# Fitting a minibinder to the sheet of ribosomal protein bS6

The site on small ribosomal subunit protein bS6 from Fusobacteriia posed a problem of mixed chemistry. Its strands displayed methionines and branched hydrophobic residues among glutamates, lysines and an arginine, with a tyrosine on a neighbouring loop. A partner for such a surface has to cover the nonpolar groups without stranding the charged ones away from water.

Target sequence: MTNYEIMFILSTQLTEEEKKANVEKVESILTQAGATEVKTEIMGDRKLAYPIKKKENGYYVLTKFSMDGTQLTEVEKKLNISEYLMKYMIVKL

Starting minibinder, 94 residues: GKVVYLKADSPLEEMLRALLRLKSGEVGLVKVYVPLADGTESIIYVTYADGKYVVSHKDDKYEVNEVLSDVDDGIAIVNMAILYLQYKAEKALQ

The predicted pose of the binder on its target:
Amino acid sequence: MTNYEIMFILSTQLTEEEKKANVEKVESILTQAGATEVKTEIMGDRKLAYPIKKKENGYYVLTKFSMDGTQLTEVEKKLNISEYLMKYMIVKL
Amino acid sequence: GKVVYLKADSPLEEMLRALLRLKSGEVGLVKVYVPLADGTESIIYVTYADGKYVVSHKDDKYEVNEVLSDVDDGIAIVNMAILYLQYKAEKALQ
């Protein structure tokens, strides 16, 4: 079991209900892979240091979790096909 | 290897050039200096290995998987790493 954080970006154009639902989808991907101690913080709308494709803002979310590192590849596969995510970054603590 | 030094507010063109030089192997490491809320600076270390950019910070390490959609995926990771560090520092002051 290793401690991780995932920072992920949702579109600012989503409704509050859609943002909540997409956060829950990410949390579900983690728990289905055996993650525990899942705790989510909303960072909110943030400006990028370097705009991507003329977008300067994103809705940023940070989720802490503990998981067996052997599950990371399967989590990443599911995240990579998640069209609601603009980008994500996983940090190993 | 050759080391390139940048700041978080360096021009986009300079950051892109440095990331391309990492990918080509011309540069071995890019250091990005990040101003934090407490008035200090931290350093993001960027390398390229096994077909992807790898970002680390001080004694902490993190790996990022990206959806490869265009040539500036390295910029996305640098953006996220800068914001992550600044957010963690901001929260530590509370």

Nothing was measured in a laboratory, and both the structures and the effects of mutations were computed predictions. The starting binder met the target mainly through its second helix and fifth strand. In each round, a script made mutations in the template, the best design up to that point.

## Round 1: L83Y/Y87F

On the binder's second helix, Leu83 lay against target Met43, Arg46 and Tyr60, while Tyr87 touched target Met43 and Leu62 and hydrogen-bonded to Glu41. The pair was predicted to be neutral and was not kept.

Tyr83 gave up target Met43 but bonded to the backbone of Lys47. Phe87 kept its packing without the hydrogen bond, suggesting that the hydroxyl was dispensable or its loss was offset.

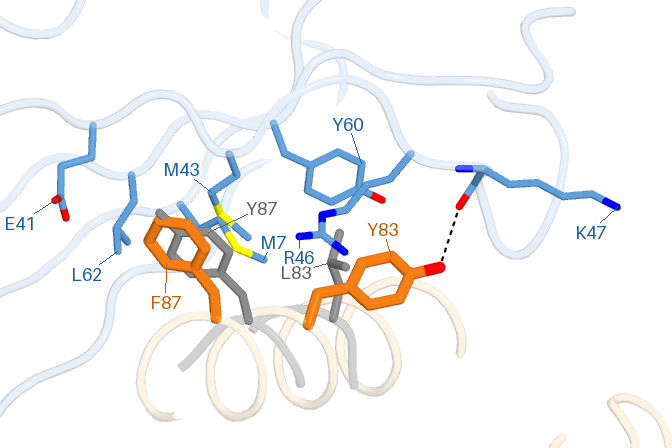
L83Y/Y87F near target Glu41, Met43, Arg46 and Tyr60, with old side chains in gray, new ones in orange and target residues in blue. In every panel, a dashed line is a polar contact in that particular model; only those that persist from model to model count as bonds in the text.

## Round 2: N65E/E90Y

Binder Asn65, on the fifth strand, hydrogen-bonded to target Glu76 and touched Tyr88, and binder Glu90 formed a salt bridge with target Arg46. Predicted binding hardly changed, and the template stood.

Neither new residue held a steady contact, so the original polar interactions probably contributed little.

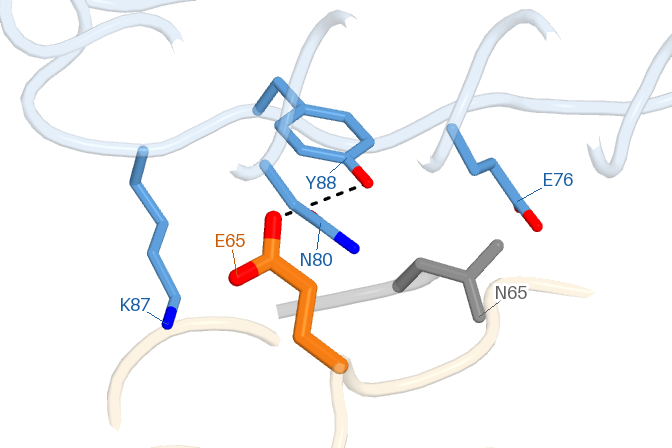
N65E beside target Glu76, Asn80, Lys87 and Tyr88.

## Round 3: M80Y/Y84K

From the second helix, Met80 reached target Met7, Ile9, Lys87, Tyr88 and Met89. One turn along, Tyr84 covered target Met7, Leu62, Met89 and Val91 and hydrogen-bonded to Glu5. The mutant was predicted to bind more weakly and was dropped.

The binder shifted, and its Tyr80 contacted target Glu5 and Val91 in place of Ile9, Lys87 and Tyr88. Lys84 paired with target Glu5 but sat near the like charge of Lys64. Lost nonpolar packing was a plausible cause, though either mutation could have been responsible.

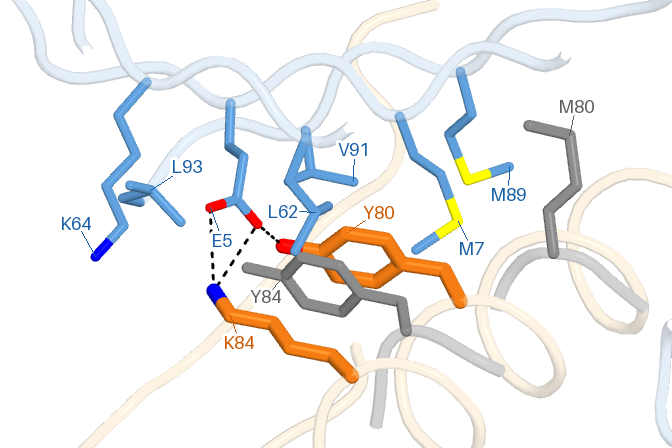
M80Y/Y84K with target Glu5, Met7, Lys64, Met89 and Val91.

## Round 4: V64A/L83I

Binder Val64 only grazed target Tyr88 and Met89, whereas Leu83 rested on target Met43, Arg46 and Tyr60. These mutations were predicted to be neutral, leaving the template unchanged.

Ala64 had no stable contact, and Ile83 retained only target Tyr60. Position 83 again seemed tolerant of a different shape.

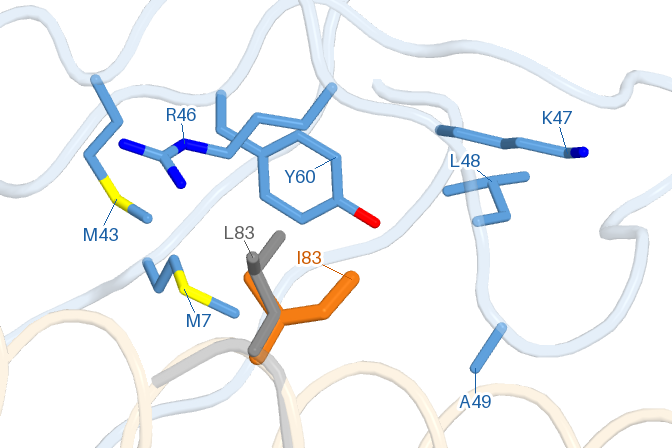
L83I among target Met43, Arg46 and Tyr60.

## Round 5: N65S/Y84V

Binder Asn65 contacted target Glu76 and Tyr88, and the ring of binder Tyr84 spanned the target sheet from Glu5 to Val91. The change was predicted to be deleterious and was discarded.

Ser65 preserved the hydrogen bond to target Glu76, but Val84 reached only target Met7. Since Asn65 had already been replaced without apparent cost, the shorter side chain at 84 was the likelier cause.

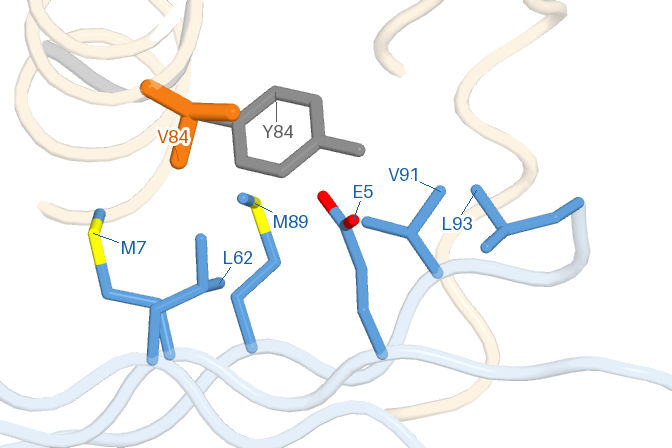
Y84V facing target Glu5, Met7, Leu62, Met89 and Val91.

## Round 6: L12Y/V67Y

Leu12, on the binder's first helix, leaned on target Tyr50, while Val67 on its fifth strand had no regular partner. The variant was predicted to bind about as well as the template, which was retained.

Tyr12 still met target Tyr50, and Tyr67 stayed unengaged. Apparently neither ring found additional surface in this pose.

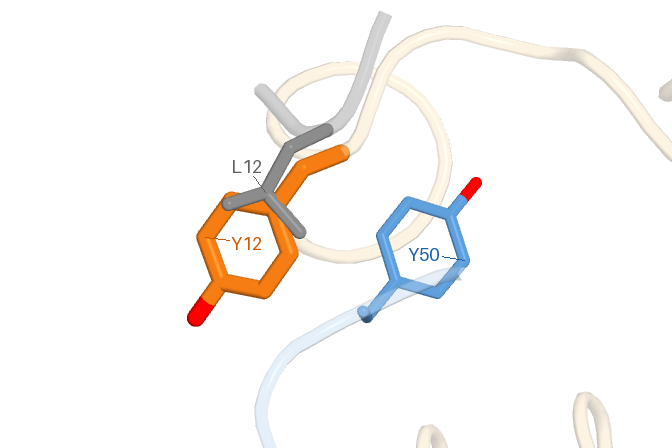
L12Y next to target Tyr50.

## Round 7: N65L/V67I

Both mutations fell on the fifth strand, where Asn65 met target Glu76 and Tyr88 and Val67 made no lasting contact. Their predicted effect was neutral, and neither was adopted.

The binder moved, leaving Leu65 brushing target Val91 and Lys92 and Ile67 still free. Binder Tyr62 traded target Met89 for Leu93, perhaps an even exchange.

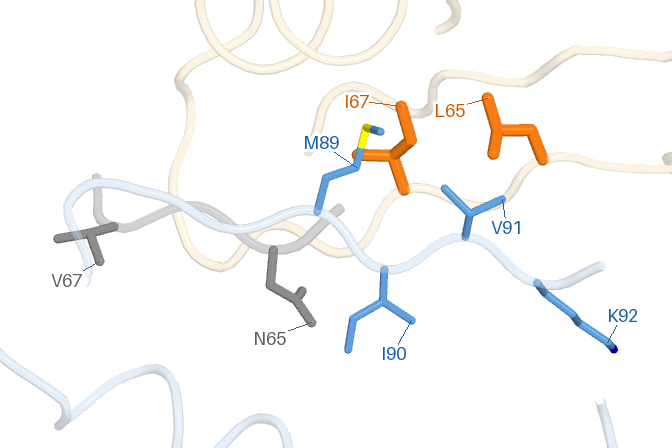
N65L/V67I near target Met89 through Lys92, with the old binder superposed on the new pose.

## Round 8: N65V/E66S

Binder Asn65, the partner of target Glu76 and Tyr88, was replaced along with Glu66, which just reached target Asn80. No real change in binding was predicted, so the template remained.

Val65 lightly touched target Val91 and Lys92, and Ser66 skimmed target Ile90 and Val91. Once more the asparagine's hydrogen bond appeared expendable.

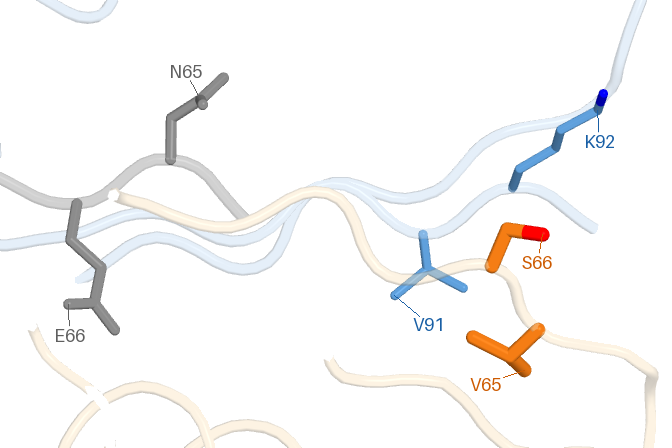
N65V/E66S by target Val91 and Lys92, with the old binder overlaid on the new pose.

## Round 9: Y62W/V64Y

Tyr62, in a binder loop, sat on target Met89 and Val91, and nearby Val64 made glancing contact with target Tyr88 and Met89. Enlarging both was predicted to be neutral, and the pair was set aside.

Trp62 covered the same two residues, while Tyr64 found no steady partner. The extra bulk seemed to go unused.

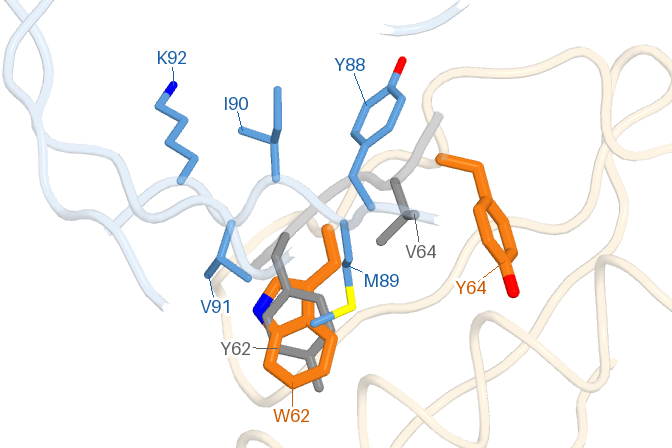
Y62W/V64Y alongside target Tyr88 through Lys92.

## Round 10: I77N/Y84I

On the second helix, Ile77 was in marginal contact with target Met89, while Tyr84 bonded to target Glu5 and covered the adjoining nonpolar patch. Weaker binding was predicted, and the template was kept.

Asn77 stayed marginal. Ile84 touched target Glu5, Met7 and Leu62 but lost Met89, Val91 and the hydrogen bond. Hydrophobicity alone may not replace tyrosine's reach and hydroxyl, although asparagine, a poor helix former, could also have contributed.

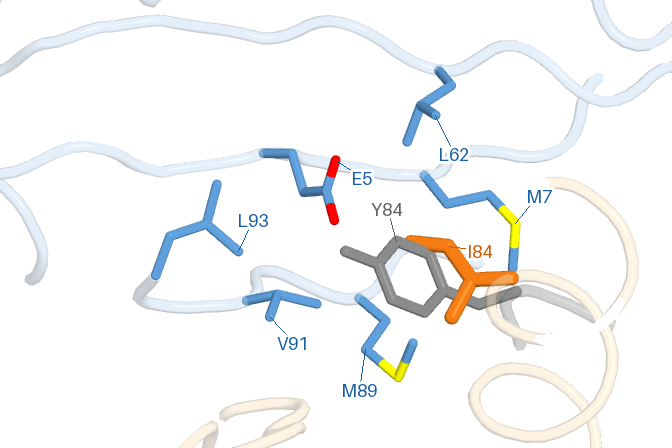
Y84I against target Glu5, Met7, Leu62, Met89 and Val91.

## Round 11: D73E/M80A

Binder Asp73 formed a salt bridge with target Lys87, and binder Met80 nestled among target Met7, Ile9, Lys87, Tyr88 and Met89. This pair was predicted to be strongly deleterious and was rejected.

Glu73 maintained the salt bridge, but Ala80 scarcely reached target Met7 and Met89. The likeliest explanation was that a methyl group could not fill the space occupied by the long, flexible methionine.

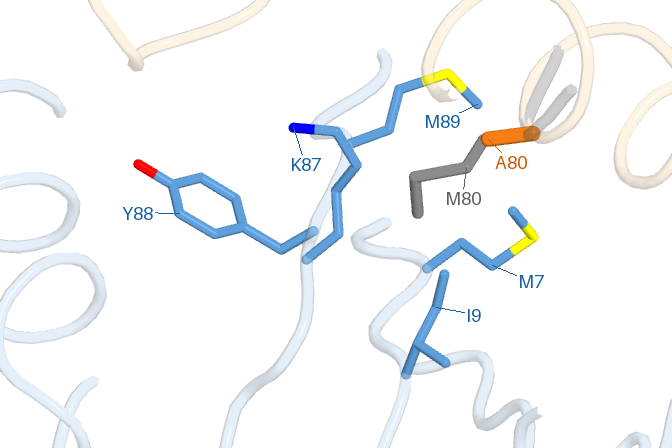
M80A with target Met7, Ile9, Lys87, Tyr88 and Met89.

## Round 12: N65E/V67Y

In the template, Asn65 still engaged target Glu76 and Tyr88, and Val67 had no consistent contact. The mutant was predicted to bind more tightly and became the new template.

In a shifted pose, Glu65 made both a salt bridge and a backbone hydrogen bond with target Lys92. Tyr67 settled on target Met89 and Val91, which binder Tyr62 had left. Binder Glu66 and Leu68 added backbone bonds to target Lys92 and Ile90, respectively, suggesting closer pairing of the two strands. Each mutation had appeared in a neutral pair, in rounds 2 and 6, so the gain may have required both together.

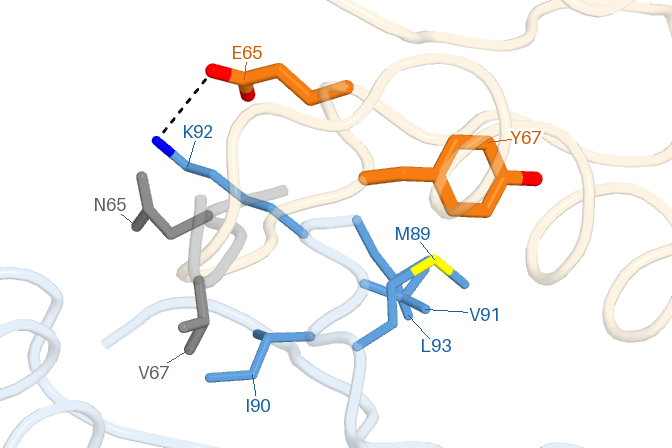
N65E/V67Y along target Met89 through Leu93, with the old binder superposed on the new pose.

## Round 13: G25K/D72E

Neither Gly25, in a binder loop, nor Asp72, on the second helix, had a steady contact with the target. The mutations were predicted to be deleterious and were not carried forward.

The new residues also lacked stable contacts, but the binder moved and its Glu65 lost its hold on target Lys92. That loss may have mattered, though the contacts did not explain why the pose changed.

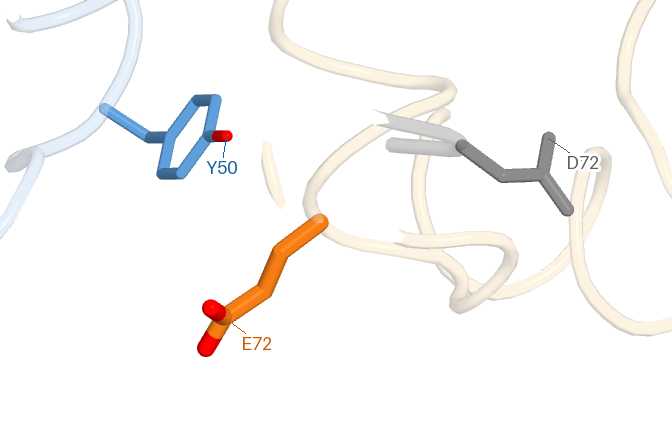
D72E and target Tyr50, with the old binder overlaid on the new pose.

## Round 14: L12Y/A81L

In this template, Leu12 touched target Tyr50 and Ile52, and Ala81 on the second helix only just met target Met89. The combination was predicted to be beneficial, and it took over as the template.

Leu81 pressed against target Met89, while Tyr12 kept only target Tyr50. The pose shifted again: the backbone bond to target Lys92 passed from binder Glu65 to Glu63, and binder Tyr62 gained target Val91 and Leu93. Better coverage of Met89 was an attractive explanation, since L12Y had been part of a neutral pair earlier, but A81L was never tested alone.

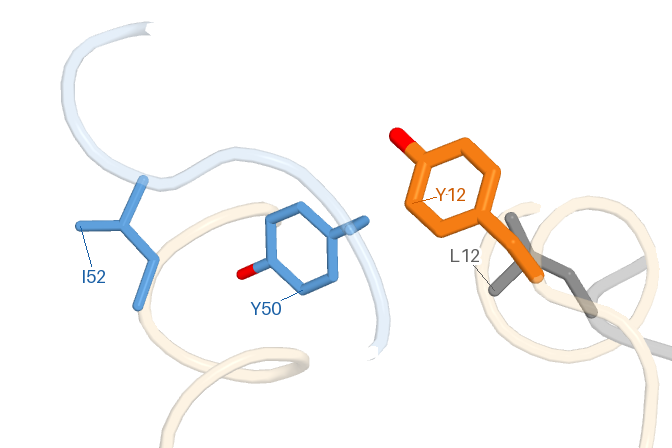
L12Y beside target Tyr50 and Ile52.

## Round 15: E66M/A76V

Binder Glu66 now lay on target Met89 and bonded to the backbone of Ile90. Binder Ala76 touched target Tyr50 and bonded to it through its own backbone. Predicted binding stayed about level, and the template was unchanged.

Met66 contacted target Tyr88 and Met89, and Val76 contacted target Tyr50, Ile52 and Lys87. Broader packing may have balanced the lost hydrogen bonds.

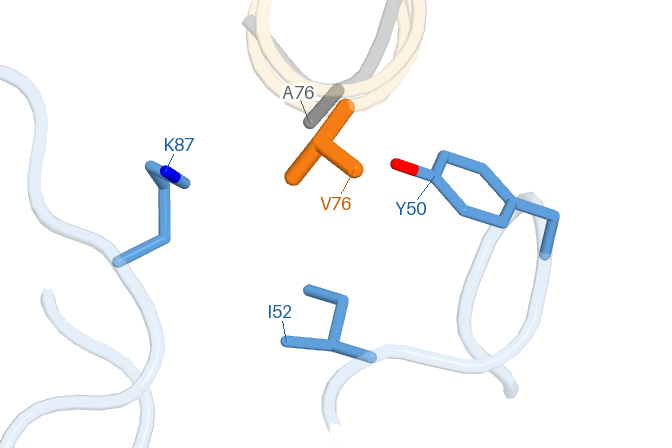
A76V among target Tyr50, Ile52 and Lys87.

## Round 16: E63T/V64W

On the fifth strand, Glu63 paired backbone to backbone with target Lys92, and Val64 rested on target Met89 and Val91. The variant was predicted to bind far more weakly and was dropped.

Thr63 lost the backbone bond and only grazed target Lys92. Trp64 kept the valine's partners and bonded to the backbone of target Ile90, but binder Glu66 lost target Met89 and Ile90, and binder Tyr62 lost target Val91. The bulky indole, the threonine or both probably disturbed the fit between the strands.

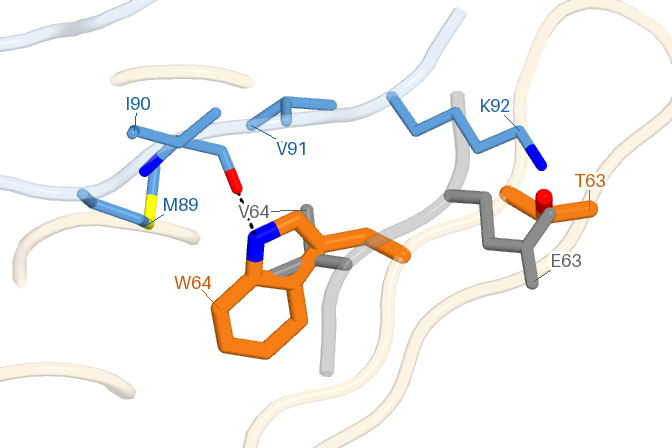
E63T/V64W along target Met89, Ile90, Val91 and Lys92.

## The resulting design

The best design came from round 14 and carried L12Y/N65E/V67Y/A81L. It was predicted to bind far more tightly than the start, with a confidently modelled interface.

Final sequence: GKVVYLKADSPYEEMLRALLRLKSGEVGLVKVYVPLADGTESIIYVTYADGKYVVSHKDDKYEVEEYLSDVDDGIAIVNMLILYLQYKAEKALQ

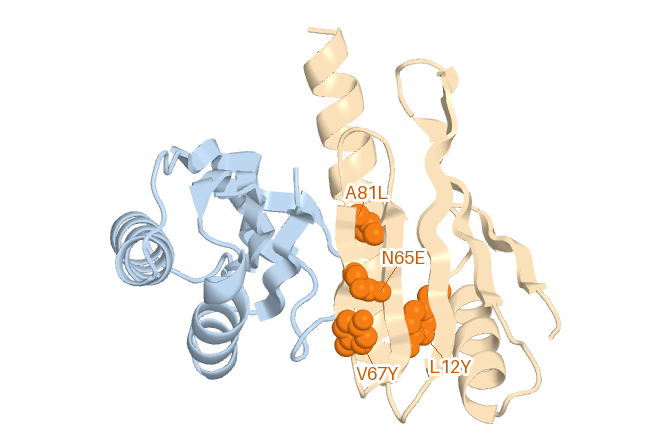
The whole final complex, with the target in pale blue, the binder in pale orange and side chains that differ from the start as orange spheres.

## What this target wants from a binder

The predictions favored a helix that laid long, largely nonpolar side chains across the target sheet. Binder Met80 filled the space around target Met7, Ile9 and Met89, and binder Tyr84 covered the adjoining patch while bonding to target Glu5. Every variant that replaced either fared worse, although each carried a second mutation. The best design also placed Leu81 on target Met89, Asp73 opposite target Lys87, and Tyr12, Ile75 and Ala76 around target Tyr50.

They also favored a binder strand hydrogen-bonded to the target backbone at Ile90 and Lys92. In the final pose, binder Glu63 and Glu66 supplied those bonds, with Tyr62 and a compact Val64 packing alongside. Binder Glu65 and Tyr67 brought a predicted gain together but were not among the final contacts, so their lasting role was uncertain. Binder positions 83 and 87 accepted the other hydrophobic or aromatic residues tried.

The changes to avoid, according to the predictions, were alanine or tyrosine at binder position 80, lysine, valine or isoleucine at 84, and E63T/V64W once the strand was seated. G25K/D72E was also disfavored, a reminder that residues with no steady target contact could still alter the modelled pose.